A nanobody against a bacterial DUF4258 domain-containing protein

The starting design is a nanobody that sits against its target, a bacterial DUF4258 domain-containing protein, using all three CDR loops and a good part of its framework face.

Target sequence: MHLSRAAGSFLAQLERTGYNLSMVNWRRFRPADFEYDFDADKLAAHRVTFEEAVECFFSDFEVRRNKSYPDRFQLIGTTIGGRQLKIIFQLKPNQIVRIITGWPL

Starting nanobody: EVQLVESGGGLVQPGGSLTLSCAASGFTLSNYAMAWYRQAPGKKRELVAAIGREGSPYYMDSVKGRFTISRDNAKNSVYLQMNSLRAEDTAVYYCARLPTSPGGKASWGQGTLVTVSS

Backbone model:
């Protein structure tokens, strides 16, 4: 197996699992789509909308590890209106972001 | 000075198509994520589509499969191709330059009106 093919397969697996924050260049991360449980609507408890959470992924965000759940991450970002939010998300295969909850900082 | 100028709005029948353009000046487009928002009468401005610095697009579910956002950094422009238009797409459409830092705010154009009516 060529290094370039192995590197490509390895990167695809990292994207699929969404773990090992030190192996992912979050500054170049580009969500392909978003998922959210609108029935539970955990964002609403903190007066955050789904649109605001999505907006944060287009800011100069930071990503931090979730200590208890290796497939969950904490994003610190900014909404279009200037609110700073923390968003809890899972990274699913094909760069799909599943938004779980979030709140203002 | 940052300027965003939208164009291409108009009156169109349901099922029709329009292409919106956003001409940017006063900044380097390739350094920013860009988006289209819309505001229908009596409603809040809402996100329609966003496009990252390197061209990856995202669409809200209400327009997915019907609208296409694109950017041409060489022309300092952003586009929204709107197909299969519906009455509920009637709104003023705004181009936005998204913020890059905490506490930053978007820059907005003046908007272009799209009316979908028979």

Numbering runs sequentially along each chain and follows no antibody scheme. All structures and effects described here come from computation, and none has been measured at the bench.

Two hydrophobic target residues organize the interface. Phe58, in a helix, is surrounded by the nanobody's Ala33, Ala50, Tyr58 and Leu98, while Ile80, in a loop, meets the nanobody's Tyr37, Leu98, Pro99, Ala106 and Trp108. Around them, nanobody Arg53, Glu54 and Lys64 form salt bridges with target Asp60, Arg30 and Asp33, respectively. Each variant is built on, and compared with, the best design so far, called the reference; all replacements are in the nanobody.

The first variant combines Ala33→Val, Ser56→Asn and Leu98→Gly, and computed binding goes down sharply. No reliable pose emerges, so only the old contacts can guide us. Glycine removes a CDR3 side chain that touches both target Phe58 and Ile80, a plausible cost, but the other replacements alter contacts with Phe58 and Arg30 too.

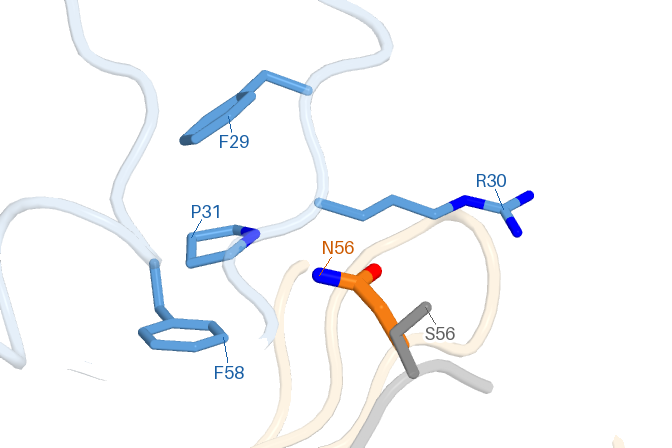
Ser56→Asn near target Arg30, Pro31 and Phe58, with the old side chain gray, the new one orange and target residues blue. The close-ups each come from a single predicted structure, whose polar contacts are dashed; the discussion ignores those that don't recur across predictions.

Gly55→Gln, Thr100→Asn and Ser101→His together are predicted to diminish binding greatly. In the reference, CDR3's Thr100 makes a main-chain hydrogen bond with target Asp60, Ser101 grazes target Thr78, and Gly55 in CDR2 has no lasting partner. The variant cannot be placed with confidence, and these sparse contacts do not explain why.

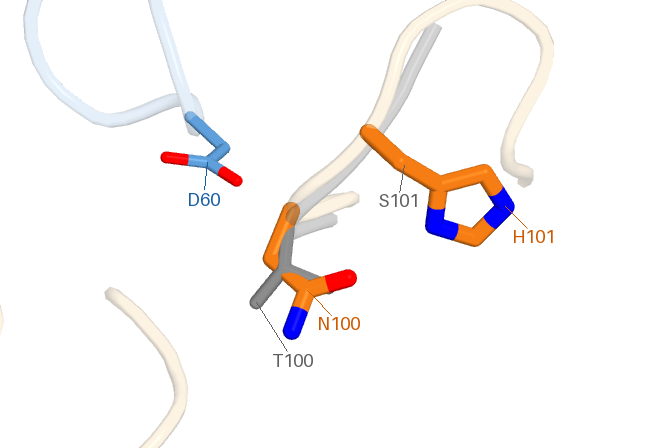
Ser101→His and Thr100→Asn with target Asp60.

With Gly52→Thr, Pro99→Arg and Ala106→Tyr, computed binding falls steeply. Pro99 and Ala106 both rest against target Ile80 in the reference, so larger side chains might crowd that loop, though there is no dependable model to show it.

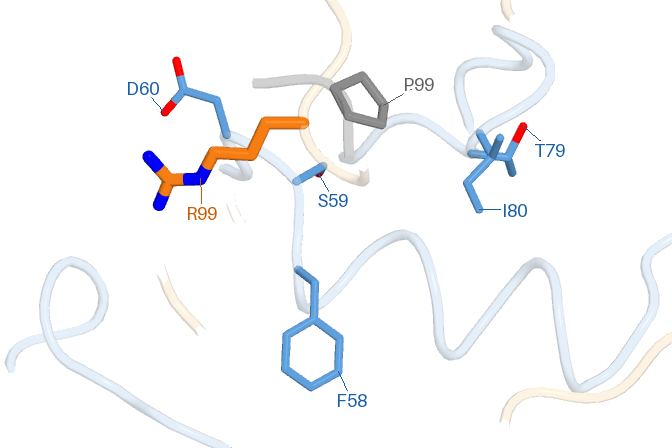
Pro99→Arg with target Phe58, Ser59, Asp60 and Ile80.

Tyr58→Val, alone in CDR2, is predicted to boost binding. Valine keeps the packing against target Phe34 and Phe58 and gives up that against Asp33, suggesting that a compact hydrophobic group suits this aromatic patch. Elsewhere, nanobody Gly104 gains a backbone hydrogen bond with target Gly82, although nanobody Met60 leaves target Phe50 and nanobody Asp61 approaches the similarly charged target Asp33. This variant becomes the reference.

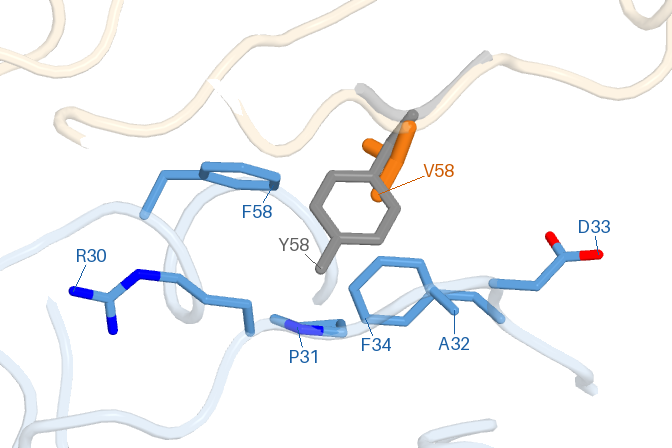
Tyr58→Val with target Asp33, Phe34 and Phe58.

Next come Ala50→Val, Arg53→Tyr and Pro99→Thr, and computed binding goes down. Val50 still meets target Phe58, but Tyr53 trades the Asp60 salt bridge for hydrogen bonding and packing with target Arg30, and Thr99 loses target Ile80. Nanobody Ala33 and Leu98 also come away from Phe58, so looser packing at the center may contribute.

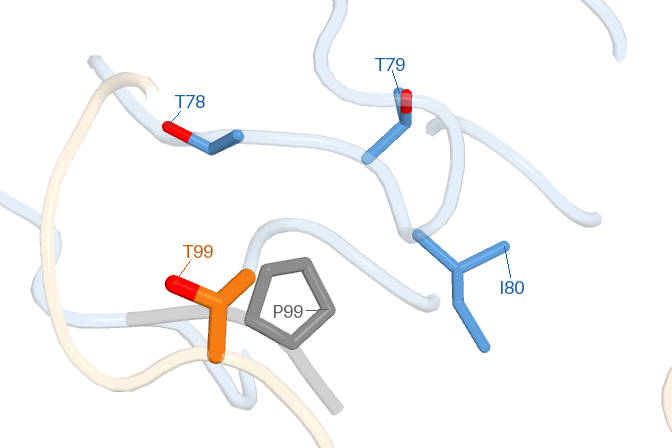
Pro99→Thr with target Thr78, Thr79 and Ile80.

The combination of Arg53→Asn, Glu54→Gln and Ala106→Tyr is predicted to diminish binding severely. The neutral amides cannot form CDR2's salt bridges to target Asp60 and Arg30, and tyrosine adds bulk beside Ile80. Either could matter, but the bound arrangement is uncertain.

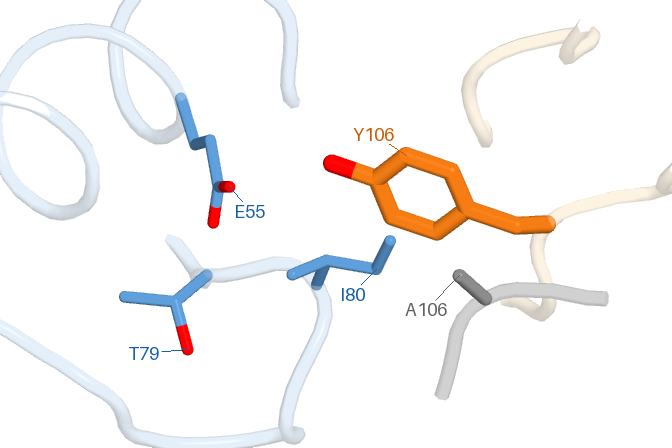
Ala106→Tyr with target Glu55, Thr79 and Ile80.

Ala33→Asp, Arg53→His and Leu98→Met leave computed binding essentially unchanged. Asp33 still lies on target Phe58, His53 hydrogen-bonds to target Arg30 in place of the Asp60 salt bridge, and Met98 reaches target Glu55 as well as Phe58 and Ile80. Nanobody Thr100 loses its backbone bond to Asp60. Gains and losses may cancel, and the reference stays.

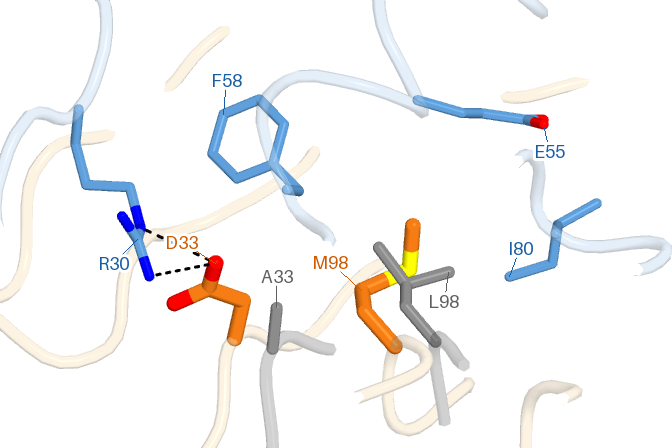
Leu98→Met and Ala33→Asp with target Arg30, Glu55, Phe58 and Ile80.

Ala33→Arg by itself sends computed binding far down. A methyl group against target Phe58 becomes a long, charged side chain, and no trustworthy pose results. Apparently arginine is hard to accommodate at this CDR1 position with its present neighbors.

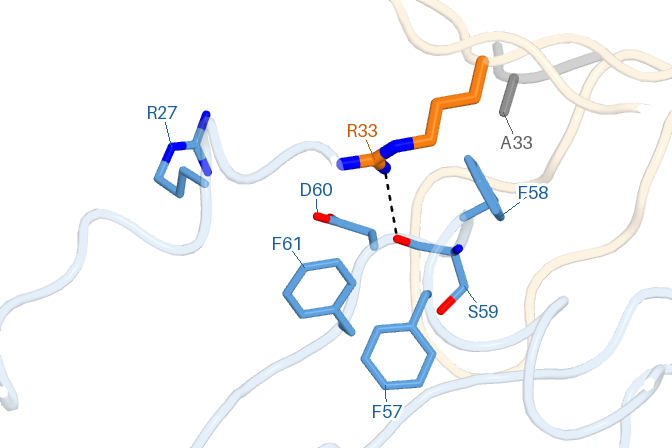
Ala33→Arg with target Phe58, Ser59 and Asp60.

When Ala33→Lys accompanies Pro99→Ala and Ser101→Arg, computed binding drops heavily. Long cationic side chains replace small ones near target Phe58 and Thr78, and the proline ring against Ile80 disappears. The complex is too uncertain to show which matters.

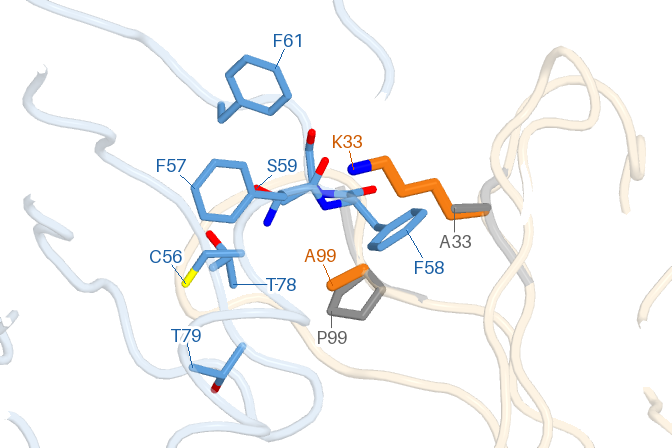
Pro99→Ala and Ala33→Lys, overlaid on the earlier design's pose, with target Phe58, Ser59 and Thr78.

Ala33→Arg, Gly52→Thr and Leu98→Phe are together predicted to boost binding. Arg33 lies along target Phe58, hydrogen-bonds to the Ser59 backbone and forms a salt bridge with Asp60. Thr52 packs against target Arg30 and Phe58, where glycine made little contact, and Phe98 adds target Glu55 to leucine's partners. The backbone bonds from nanobody Thr100 and Gly104 are lost, as is a repulsive approach of nanobody Glu46 to target Glu51. Since arginine alone fares so poorly, its fit seems to depend on one or both companions. All three pass into the new reference.

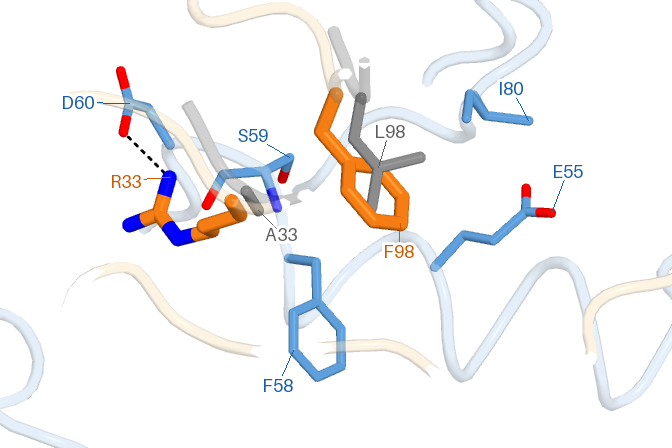
Leu98→Phe and Ala33→Arg with target Glu55, Phe58, Ser59, Asp60 and Ile80.

For Ala106→Gly alone, computed binding goes down a long way. The methyl group resting on target Ile80 is removed and the CDR3 backbone gains freedom. Either might be costly in this particular loop sequence, but no firm pose is available to check.

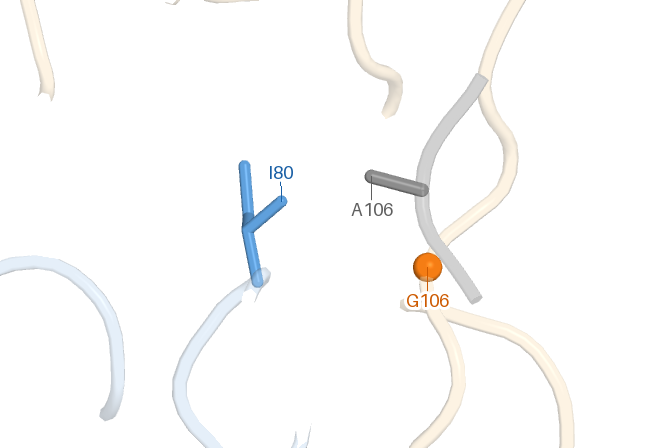
Ala106→Gly beside target Ile80.

Arg33→Val, Thr52→Gly and Phe98→Gly are predicted to diminish binding drastically. They shrink three side chains around target Phe58 and remove the charge through which position 33 pairs with target Asp60. That probably strips away too much of the interface, and the nanobody finds no convincing placement.

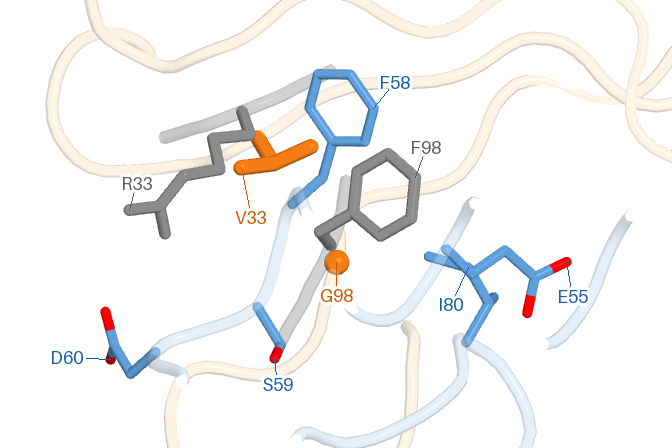
Arg33→Val and Phe98→Gly with target Phe58, Asp60 and Ile80.

Ser101→Asn makes no appreciable difference to computed binding. Serine has no persistent contact in this reference, and asparagine only brushes target Thr78, as befits a position at the rim. The replacement is not kept.

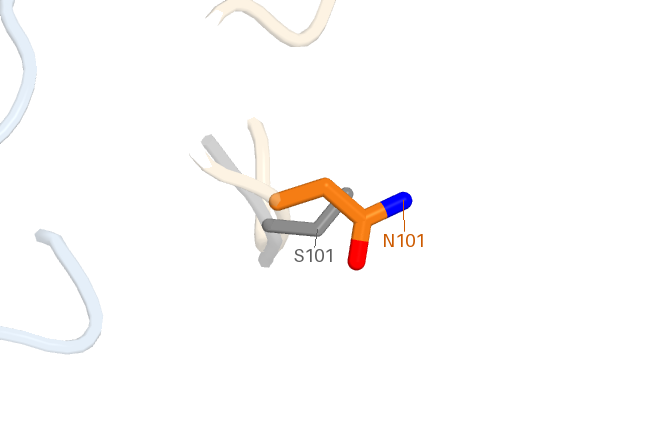
Ser101→Asn, with no target residue near enough to draw.

With Arg33→Glu, Ile51→Leu and Phe98→Leu, computed binding declines steeply. The pose is unresolved. Glutamate cannot pair with target Asp60 and may repel it, though an earlier variant tolerates aspartate at 33, so charge is unlikely to be the whole story. The aromatic ring between target Phe58 and Ile80 also goes, while Ile51 has little contact to lose.

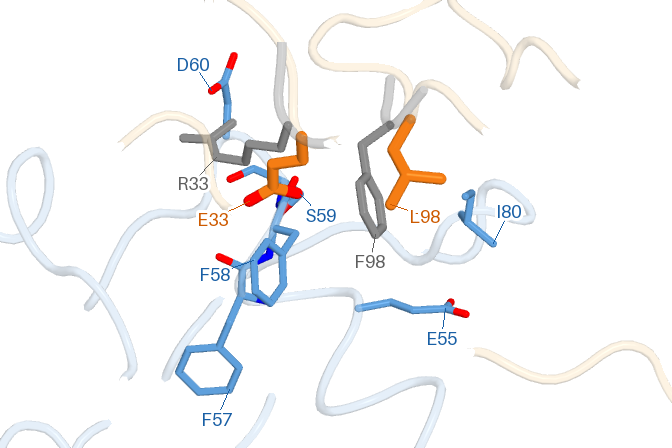
Arg33→Glu and Phe98→Leu, overlaid on the earlier design's pose, with target Glu55, Phe58, Asp60 and Ile80.

The single replacement Pro99→Arg is predicted to diminish binding strongly. A compact ring against target Ile80 gives way to a long, charged chain. Without a secure pose, poor accommodation beside that hydrophobic residue remains an inference, but it fits both variants carrying Arg99.

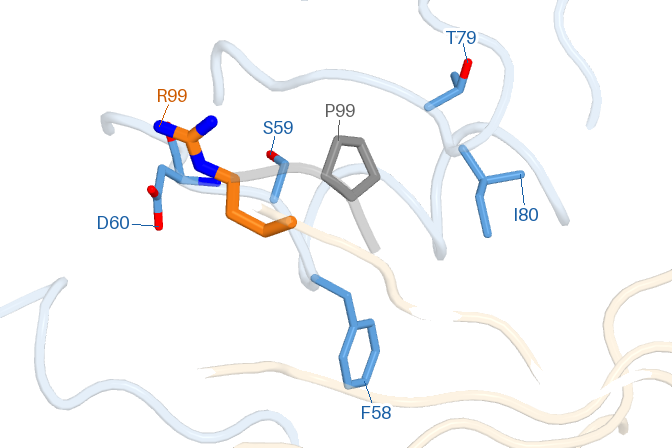
Pro99→Arg, overlaid on the earlier design's pose, with target Phe58, Asp60 and Ile80.

Pro99→Ala, Ser101→Asn and Ala106→Gly are made together, and computed binding goes up. Ala99 leaves target Ile80 and just skims Ser59, while Asn101 lightly touches target Thr78. The gains are in the main chain: Gly106 hydrogen-bonds to the backbone of Ile80 in place of alanine's packing, and nanobody Gly103 bonds to Thr78. Given that Gly106 alone is harmful and Asn101 alone neutral, the combination may let CDR3 settle differently. It becomes the reference.

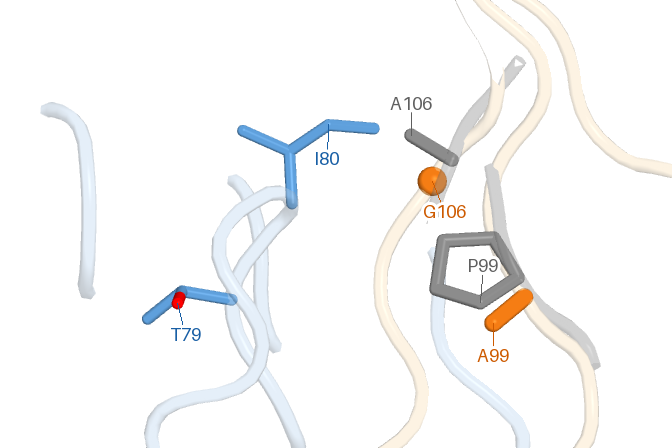
Pro99→Ala and Ala106→Gly with target Thr79 and Ile80.

Gly103→Ser is predicted to diminish binding by a wide margin. Position 103 loses its backbone bond to target Thr78 and has no stable contact left. Nanobody Pro102 takes over the bond and Lys105 meets target Gly81, which suggests that the loop shifts, perhaps because its earlier shape needs glycine's conformational freedom.

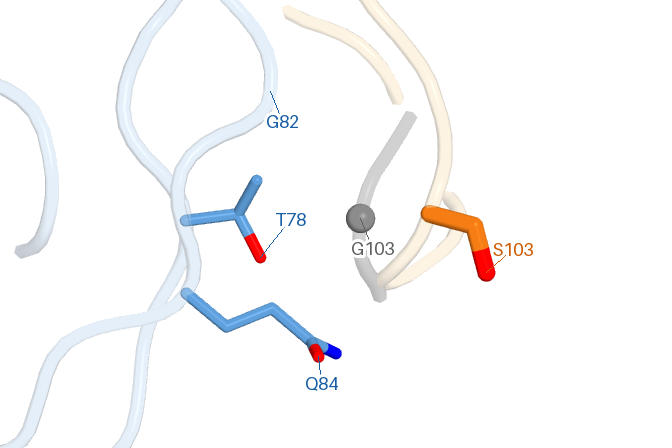
Gly103→Ser with target Thr78, Gly82 and Gln84.

The best design overall therefore retains Gly103 and carries Ala33→Arg, Gly52→Thr, Tyr58→Val, Leu98→Phe, Pro99→Ala, Ser101→Asn and Ala106→Gly. Its predicted binding is far better than that of the starting design, and its interface is modelled with confidence.

Final nanobody: EVQLVESGGGLVQPGGSLTLSCAASGFTLSNYRMAWYRQAPGKKRELVAAITREGSPVYMDSVKGRFTISRDNAKNSVYLQMNSLRAEDTAVYYCARFATNPGGKGSWGQGTLVTVSS

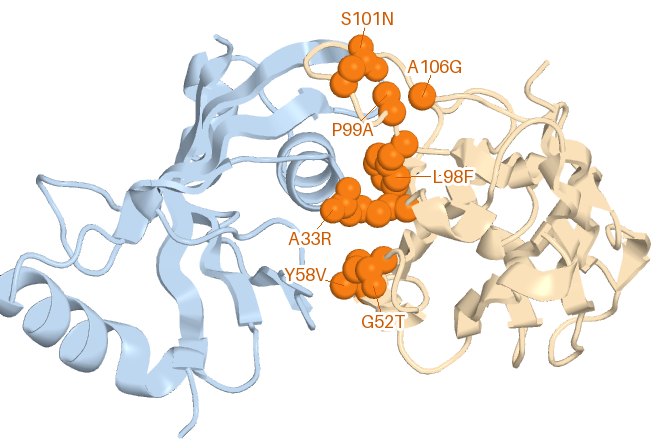
The final complex, with the target pale blue, the nanobody pale orange and side chains that differ from the start as orange spheres.

For this target, the predictions favor a binder that encloses Phe58 and Ile80. Around target Phe58, that means compact residues at nanobody positions 50, 52 and 58, with valine at 58 also covering target Phe34, and a large hydrophobic residue at 98 that spans across to Ile80. Arg33 adds a link to target Asp60, but is favored only in company with Thr52 and Phe98. The framework carries much of the rest: Tyr37 and Trp108 on target Ile80, Tyr37 also bonding to Glu55, Leu47 on target Glu51, Met60 on target Phe50 and Lys64 paired with target Asp33.

In CDR3, the predictions favor small residues that let the backbone bond to target Thr78 and Ile80, namely Gly103, and Gly106 when combined with Ala99 and Asn101. They disfavor arginine at 99 and serine at 103 and, on the weaker evidence of combined replacements, glycine at 98 and tyrosine at 106. Neighboring positions are best judged together, since a replacement that lowers computed binding alone can belong to a set that raises it.